# Designing an antibody Fv against BolA-like protein 2

Target, human BolA-like protein 2: MELSAEYLREKLQRDLEAEHVEVEDTTLNRCSCSFRVLVVSAKFEGKPLLQRHRLVNACLAEELPHIHAFEQKTLTPDQWARERQK

Starting Fv, with VH and VL each numbered sequentially: VH: EVQLVQSGAEVKKPGESLKISCKGSGYSFTDSVMGWVRQMPGKGLEWMGDILVKELSAYYSEKFKVQVTISADKSISTAYLQWSSLKASDTAMYYCARDYRSYLFYYDYWGQGTLVTVSS VL: DIVMTQTPLSLSVTPGQPASISCRSSQSLRLSKTITLLHWYLQKPGQSPQLLIYEASKRFEGVPDRFSGSGSGTDFTLKISRVEAEDVGVYYCMQMNVDSATFGQGTKVEIK

Structure prediction before any mutation:
């Protein structure tokens, strides 16, 4: 399975019922796949940061072992709305 | 090599405070989760909580949520377990354990343990 | 909360004979078609726990091939094909999900 930003975006959006997903391919060389993701989902409401990150990691459990570097930002819809106002 | 080295054994009285430590080396400490596990004398293993080191965000078992504080210092690659007021029932062995990059969903490496004895 | 139940709680084995330990979870531990979040640890006398099997059936590095794990969903088994003196200790099954981590009660394995 080829790992692409579009593949990850679609999977995260579908599986986490996300309102917004941004995926950036941050690969610095041809030998390593690296990504930065922003995921906005109501499923994060009421959850501490570690739980939110674990929801993303559980969703991508089959992909993450093949990703060299993975950075994530997990926001509730309210948090996303506040960040957009700044 | 991955190593988790814990602070030494402690003998304390009820009501005293305590902070024990776990230093991680041989891996990216800030990109990982550190968990804490209690083992009371002659008993099994109990999960106490985890800390996402990069964000210094702790998450606790309901049983331990108000009893302990989990923290970390990124600059010295060290996680901490802390009590403000020890009870005799806190007498136990305490282990730190690593969930590498928070996506393993298991602990692969463990510290050697810190024995805490609380008695009058 | 997920309850993890091990049987037996104690096992006395003749050296060189097989041993089998069961673990049952109150909920399915399947994360995906290929990943089941059930793990096995051994705590030898006076030592910290060490990982033996992760994701139900995968041996951790350095673990002898006489240890094997199997099972699906809620029922899991750890097998030792030929018990050796160094295998004495307490075996724990464990699950971790997004909410919590839970250990079984432990199975003490002794040589008779």
């Amino acid at each position: 399975m080829e790992l692409s930003a579009e593949y990850l975006r679609e999977k995260l959006q579908r599986d986490l019922e996300a309102e917004h997903v941004e995926v950036e391919d941050t690969t610095l060389n041809r030998c390593s796949c690296s990504f930065r993701v922003l995921v906005v989902s109501a499923k994060f409401e009421g959850k501490p940061l570690l739980q939110r990150h674990r929801l993303v990691n559980a969703c991508l459990a089959e992909e993450l072992p093949h990703i060299h570097a993975f950075e994530q930002k997990t926001l509730t819809p309210d948090q996303w709305a506040r960040e957009r106002q700044k | 090599e991955v190593q988790l080295v814990q602070s030494g054994a402690e003998v304390k009285k009820p009501g005293e405070s305590l902070k024990i430590s776990c230093k991680g080396s041989g891996y990216s400490f800030t990109d990982s989760v550190m968990g804490w596990v209690r083992q009371m004398p002659g008993k099994g293993l109990e999960w106490m909580g985890d800390i996402l080191v990069k964000e210094l965000s702790a998450y606790y078992s309901e049983k331990f949520k108000v009893q302990v504080t989990i923290s970390a210092d990124k600059s010295i690659s060290t996680a901490y377990l802390q009590w403000s007021s020890l009870k005799a029932s806190d007498t136990a062995m305490y282990y730190c354990a690593r969930d590498y990059r928070s996506y393993l969903f298991y602990y692969d490496y463990w510290g050697q343990g810190t024995l805490v004895t609380v008695s009058s | 909360d997920i309850v993890m139940t091990q049987t037996p709680l104690s096992l006395s084995v003749t050296p060189g004979q097989p041993a089998s330990i069961s673990c049952r979870s109150s909920q399915s531990l399947r994360l995906s078609k290929t990943i089941t979040l059930l793990h096995w640890y051994l705590q030898k006398p006076g030592q910290s726990p060490q990982l033996l099997i992760y994701e139900a059936s995968k041996r951790f590095e350095g673990v002898p091939d006489r240890f094997s794990g199997s099972g699906s969903g809620t029922d899991f088994t750890l097998k030792i094909s030929r018990v050796e003196a160094e295998d004495v200790g307490v075996y724990y099954c464990m699950q971790m999900n997004v909410d919590s981590a839970t250990f079984g009660q432990g199975t003490k394995v002794e040589i008779k």

All structures and binding outcomes here are computed, not measured.

## CDR-H3 and its neighbours

VH F105 rests against target R54, N57 and A58. Would VH F105H bind the target any differently from the starting design?

Prediction: Yes, far more weakly. Histidine only grazes those residues, and the salt bridge from VH D99 to target R54 disappears. The smaller, more polar ring probably covers this helical surface poorly.

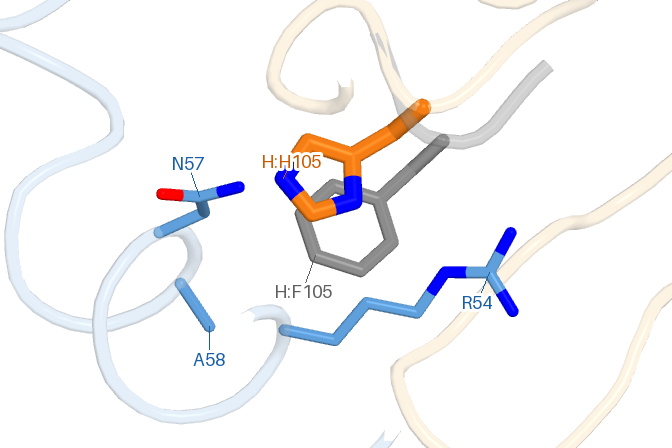
VH F105H beside target R54, N57 and A58, with the old side chain gray, the new one orange and target residues blue. Dashes in these pictures mark polar contacts in a single prediction; the discussion ignores those that don't recur across predictions.

VH D50 forms a salt bridge with target R54, VH Y59 contacts target P48, L50 and Q51, VH Y103 covers target N57, L64 and P65, and VL T34 hydrogen-bonds to target E62. Is it true that VH D50L+Y59H+Y103W + VL T34Y would impair recognition?

Prediction: True, severely. No reliable binding pose emerges. Removing the acidic partner of target R54 may contribute, but no mutation is isolated.

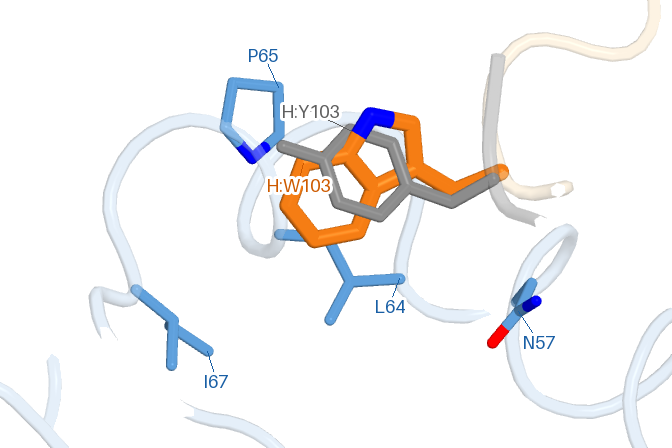
VH Y103W with target N57, L64, P65 and I67.

VH S57 lies against target L49. Fainter contacts join VH V33 to target L50 and R54, VL K33 to target E62, and VL N97 to target R54. Is VH V33W+S57W + VL K33N+N97F better, worse or the same for binding?

Prediction: Far worse. The Fv cannot be placed with confidence, perhaps because the added aromatic rings crowd the interface.

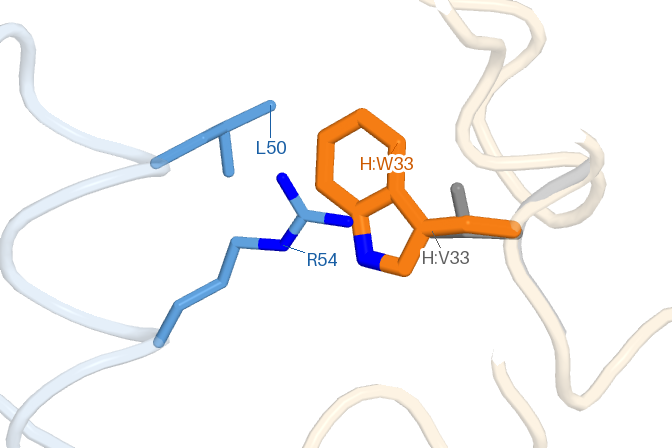
VH V33W with target L50 and R54, the old binder superimposed on the new pose.

## CDR-L1 and the VH loops

VH E55 leans on target L49, and VL T34 hydrogen-bonds to target E62. Could VH E55I + VL T34Y give a tighter hold?

Prediction: No, probably a looser one. Isoleucine keeps the contact with target L49, but tyrosine scarcely meets target E62. The lost hydrogen bonds there and between VH Y59 and target Q51 may outweigh new ones from VH S57 to the target backbone.

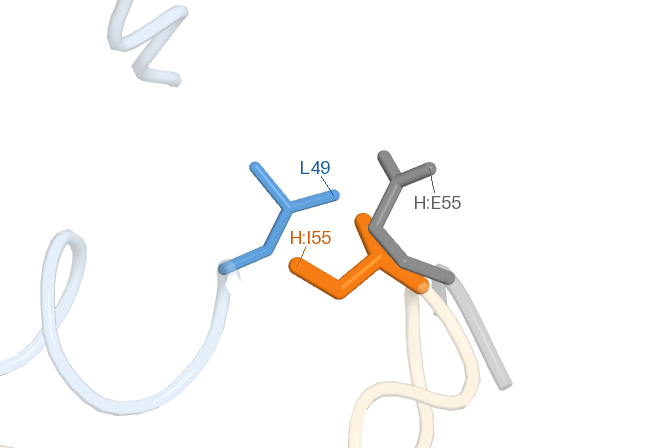
VH E55I with target L49.

VH F105L + VL T34G replaces the ring over target R54, N57 and A58 and a hydrogen-bond partner of target E62. Is this mutant a poorer binder than the starting design?

Prediction: Yes, far poorer, with no dependable pose. Both side chains shrink, which plausibly weakens two contact patches at once.

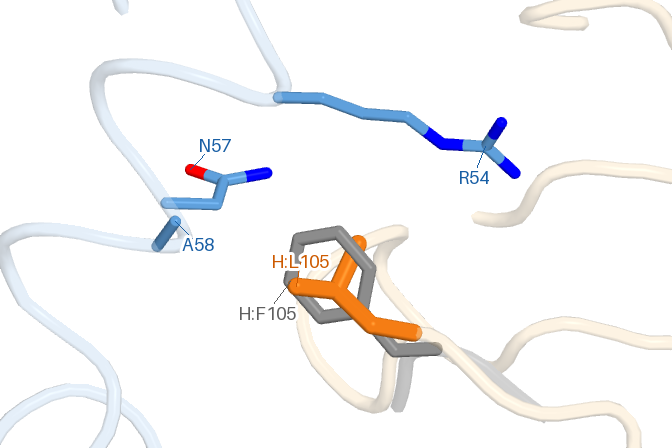
VH F105L with target R54, N57 and A58.

VH V33 brushes target L50 and R54, while VL S32 hydrogen-bonds to target E62. Would VH V33R + VL S32N bind any differently?

Prediction: Yes, far more weakly, and the pose is uncertain. Placing a long, positive side chain near target R54 is a plausible cause.

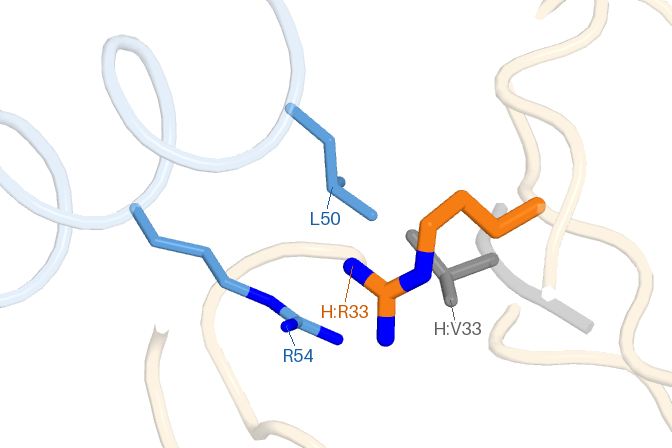
VH V33R with target L50 and R54.

VH L56 has no consistent target contact, and VL K33 only grazes target E62. VH L56S + VL K33D would impair recognition: true?

Prediction: Not true; recognition stays about steady, and the starting design remains the current lead. The new residues engage the target as little as the old ones, which may explain why even a charge reversal is tolerated.

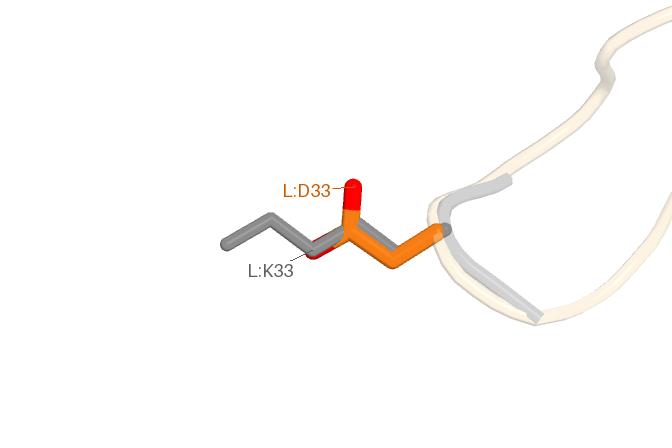
VL K33D, with no target residue near enough to draw.

## The helix around target N57

VH F105 covers target R54, N57 and A58. Is VH F105W better, worse or the same as the current lead for binding?

Prediction: Slightly better, and it becomes the current lead. Tryptophan meets the same residues, while VL T34 gains packing and a backbone hydrogen bond with target E62. Set beside histidine, this suggests that the helix favors a broad, largely nonpolar ring.

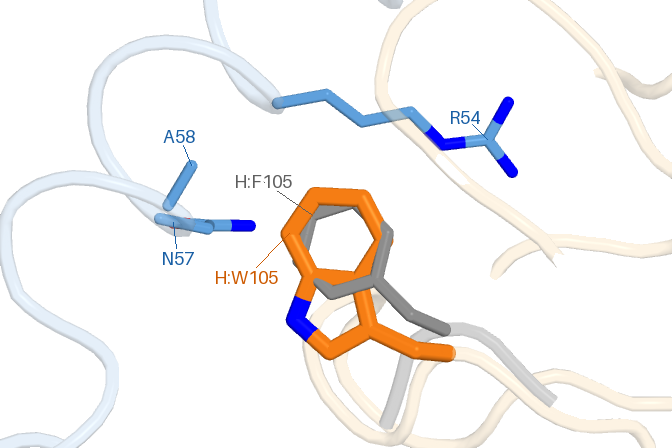
VH F105W with target R54, N57 and A58.

VH W105 now covers that patch, VH R101 hydrogen-bonds to the backbone of target H68, and VL T34 and I35 contact target E62 and A61, respectively. Could VH R101S+W105L + VL T34G+I35K tighten the hold?

Prediction: No, it is far looser, with no reliable pose. Leucine at VH 105 and glycine at VL 34 again accompany a large loss, though their effects cannot be separated.

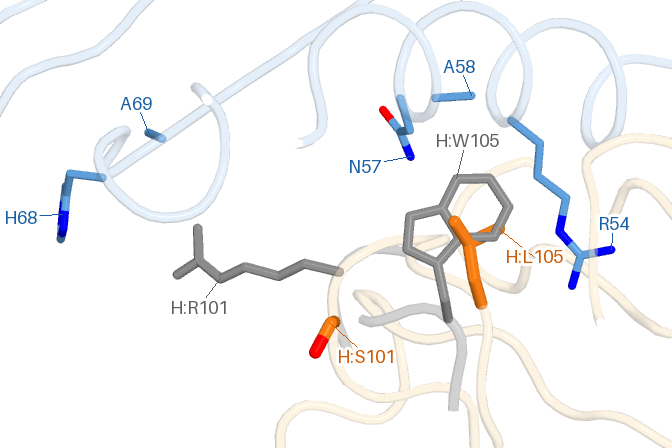
VH R101S+W105L with target R54, N57, A58, H68 and A69.

## The flanks at target L49 and E62

In CDR-H2, VH L52 touches target L49, L50 and H53, while VH E55 reaches only target L49. Is VH L52S+E55M a poorer binder than the current lead?

Prediction: No, an equivalent one, and it is not kept. Serine retains only target L50, but methionine spans target L49, L50 and H53, apparently making up for the missing leucine.

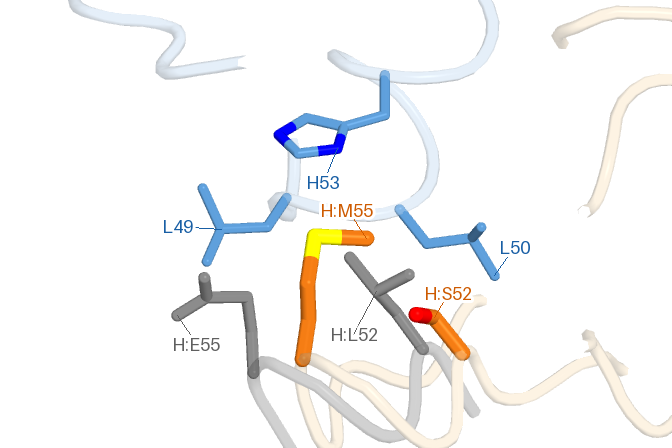
VH L52S+E55M with target L49, L50 and H53.

VL S32 sits against target E62 and hydrogen-bonds to it. Would VL S32N alone change binding?

Prediction: No, essentially not, so the lead stands. Asparagine, also a small hydrogen-bond donor, preserves both interactions. This points to VH V33R as the likely liability in the earlier pairing.

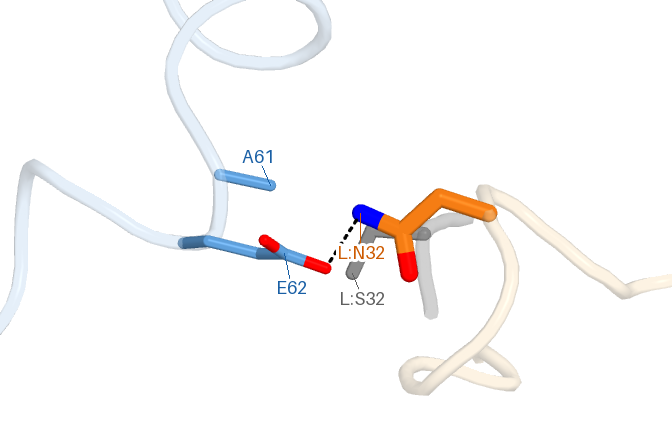
VL S32N with target A61 and E62.

VH Y103 rests on target N57 and L64, and VL S32 hydrogen-bonds to target E62. Is it true that VH Y103T + VL S32E would impair recognition?

Prediction: True, slightly. Threonine hardly reaches the tyrosine's partners. Glutamate forms a salt bridge with target K11 but sits near acidic target D15 and E62, so repulsion and lost packing may outweigh that gain.

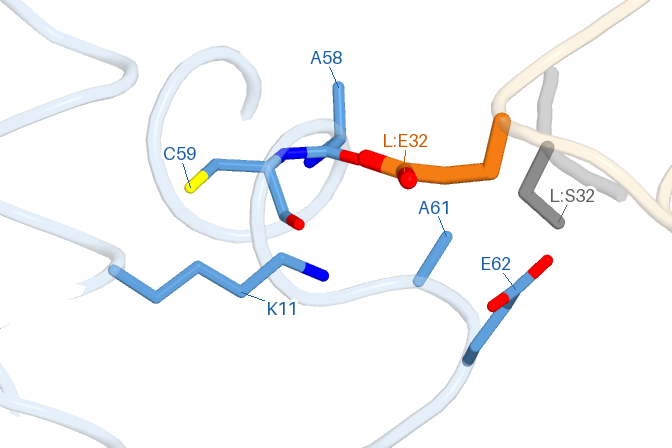
VL S32E with target K11, A58, C59, A61 and E62.

VH E55 contacts target L49. Does VH E55F bind better, worse or the same as the current lead?

Prediction: About the same, and it is not kept. Phenylalanine also reaches target H53, but VH D99 loses its salt bridge to target R54 and VH R101 its hydrogen bond to target H68. The changes may cancel.

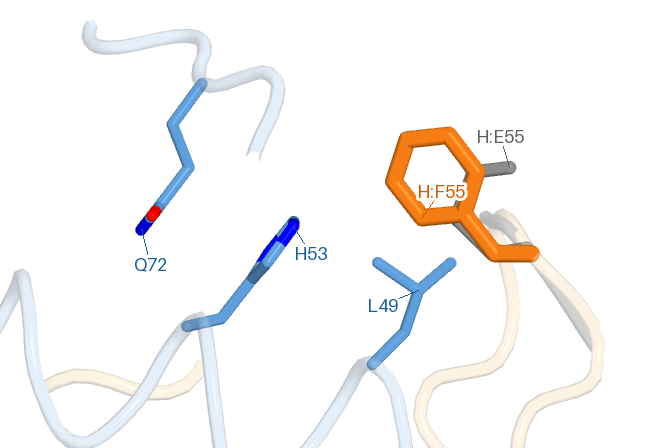
VH E55F with target L49, H53 and Q72.

## CDR-H3 and the surrounding rim

VH V33 grazes target L50 and R54, VH K54 target E71, and VH A58 target P48, while VH R101 bonds to the backbone of target H68. Could VH V33D+K54H+A58H+R101Y give a tighter hold?

Prediction: No, a looser one. VH D33 gains a salt bridge to target R54 as VH D99 loses its own. The histidines make little or no contact and the tyrosine none that persists, so the new bridge may be merely an exchange amid other losses.

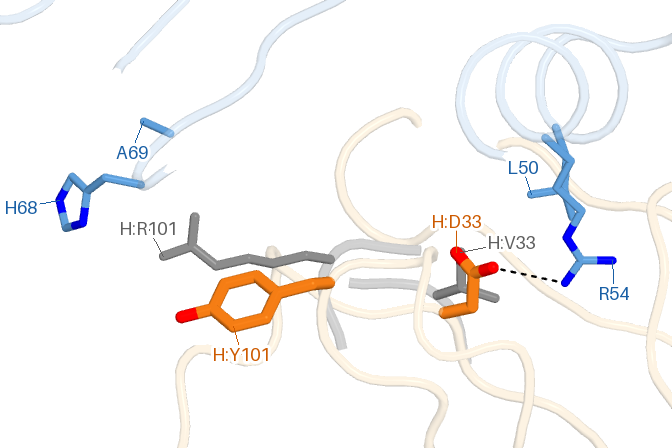
VH V33D+R101Y with target L50, R54, H68 and A69.

VH Y100 makes no lasting target contact, whereas VL T34 holds target E62 through side chain and backbone. Is VH Y100P + VL T34N a poorer binder than the current lead?

Prediction: No, a better binder, and it becomes the current lead. Asparagine preserves threonine's interactions, VL I35 regains contact with target E62, and proline stays off the target. VH D99 loses its salt bridge, so the contacts do not readily explain the gain. Proline might stiffen CDR-H3, but neither mutation is tested alone.

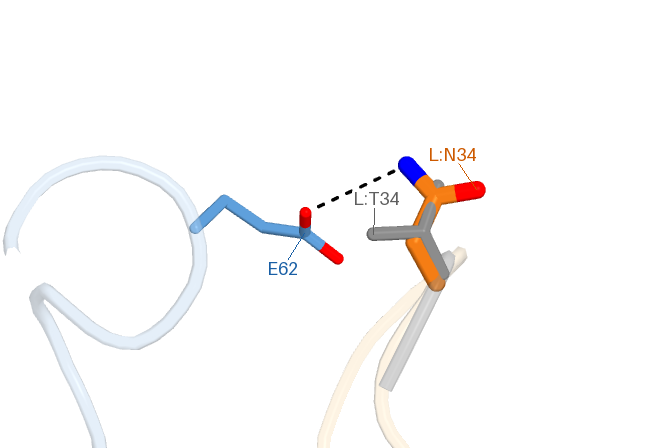
VL T34N with target E62.

VH S57 touches target L49, the VH S102 backbone bonds to target N57, VH L104 has no regular contact, and VL N34 holds target E62. Would VH S57D+S102I+L104G + VL N34G bind any differently?

Prediction: Yes, far more weakly, without a trustworthy pose. The glycines may loosen their loops, and aspartate may suit the nonpolar target L49 poorly.

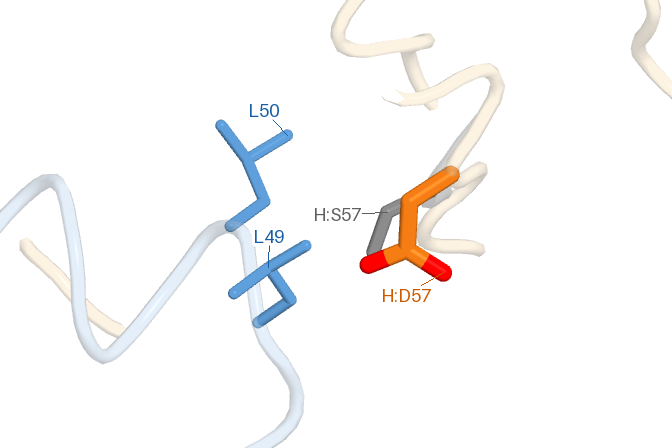
VH S57D with target L49 and L50.

VH S57 meets target L49, and VH Y103 spans target N57, L64 and P65. VH S57M+Y103I would impair recognition: true?

Prediction: True, recognition is impaired. Methionine still meets target L49, but isoleucine keeps only target L64, suggesting that the reach of the tyrosine ring matters.

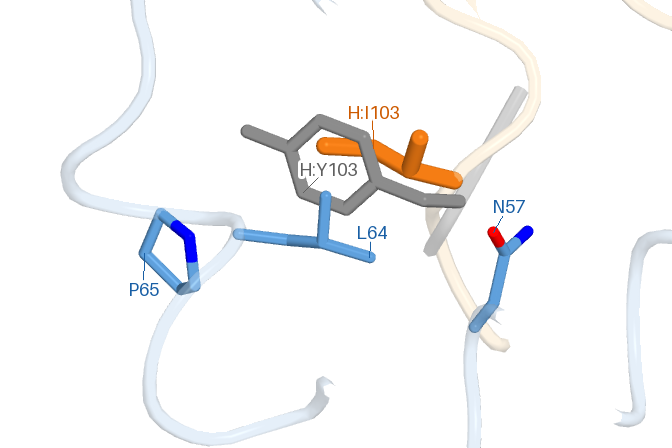
VH Y103I with target N57, L64 and P65.

VL K33 brushes target E62, and VL D99 in CDR-L3 hydrogen-bonds to target Q51. Is VL K33H+D99W better, worse or the same for binding?

Prediction: Worse. Histidine settles against target E62 and tryptophan against target K47 and Q51. The added packing seemingly fails to repay the lost hydrogen bond and the lost contact between VL V98 and target Q51.

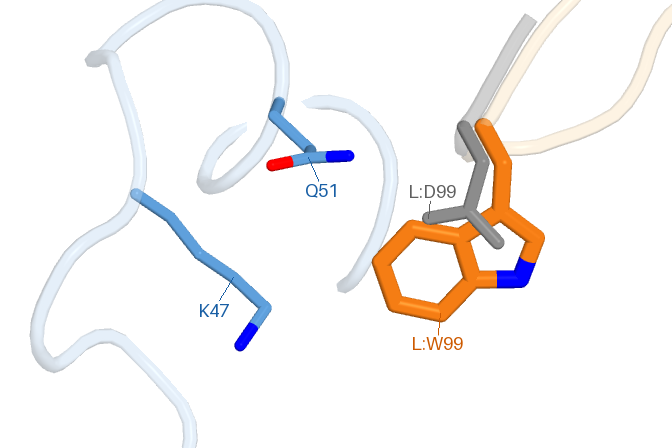
VL D99W with target K47 and Q51.

VH D99, VH L104 and VL A101 have no persistent target contact in the current lead, while the VH S102 backbone bonds to target N57. Could VH D99L+S102P+L104S + VL A101V tighten the hold?

Prediction: Yes, slightly, making this the current lead. VH L99 only grazes target R54, and VH P102 target N57, while the other new residues stay off the target. VH V33 and L52 gain packing against target L50 and L49, respectively, and VH R101 loses its hydrogen bond. The benefit may come indirectly through loop shape, and no single mutation can be credited.

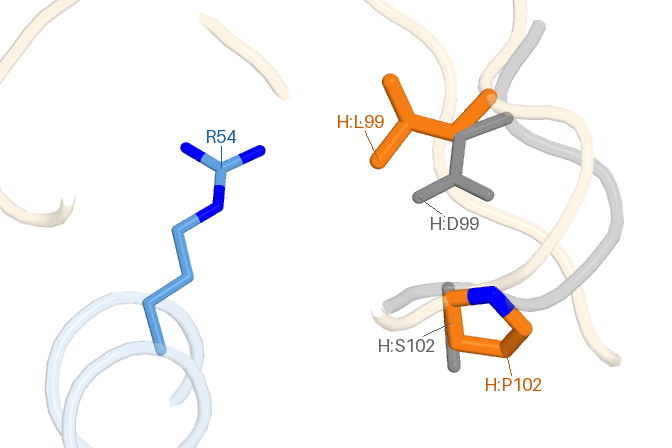
VH D99L+S102P with target R54.

## The whole interface

The best design carries VH D99L+Y100P+S102P+L104S+F105W + VL T34N+A101V and is predicted to bind far better than the starting Fv.

Final sequence: VH: EVQLVQSGAEVKKPGESLKISCKGSGYSFTDSVMGWVRQMPGKGLEWMGDILVKELSAYYSEKFKVQVTISADKSISTAYLQWSSLKASDTAMYYCARLPRPYSWYYDYWGQGTLVTVSS VL: DIVMTQTPLSLSVTPGQPASISCRSSQSLRLSKNITLLHWYLQKPGQSPQLLIYEASKRFEGVPDRFSGSGSGTDFTLKISRVEAEDVGVYYCMQMNVDSVTFGQGTKVEIK

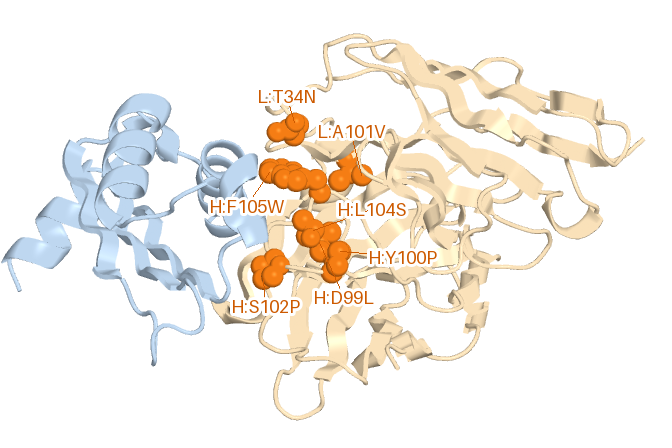
The final complex, with the target pale blue, the binder pale orange and side chains that differ from the start as orange spheres.

The predictions favor a large aromatic at VH 105, preferably tryptophan, over target R54, N57 and A58, and tyrosine at VH 103 reaching target L64 and P65. The favored design keeps acidic VH D50 paired with target R54, and covers the nonpolar patch around target L49 and L50 with VH V33, L52 and Y59. VH Y59 and VL D99 hydrogen-bond to target Q51. Target E62 appears to want small, neutral donors: serine or asparagine at VL 32, and asparagine or threonine at VL 34. Prolines at VH 100 and 102 accompany predicted gains, although only alongside other mutations.

The predictions most directly disfavor histidine at VH 105. Combined mutants also argue, less certainly, against leucine there, bulky or charged residues at VH 33, smaller side chains at VH 103, glycine or tyrosine at VL 34, and trading the hydrogen bond at VL 99 for bulk.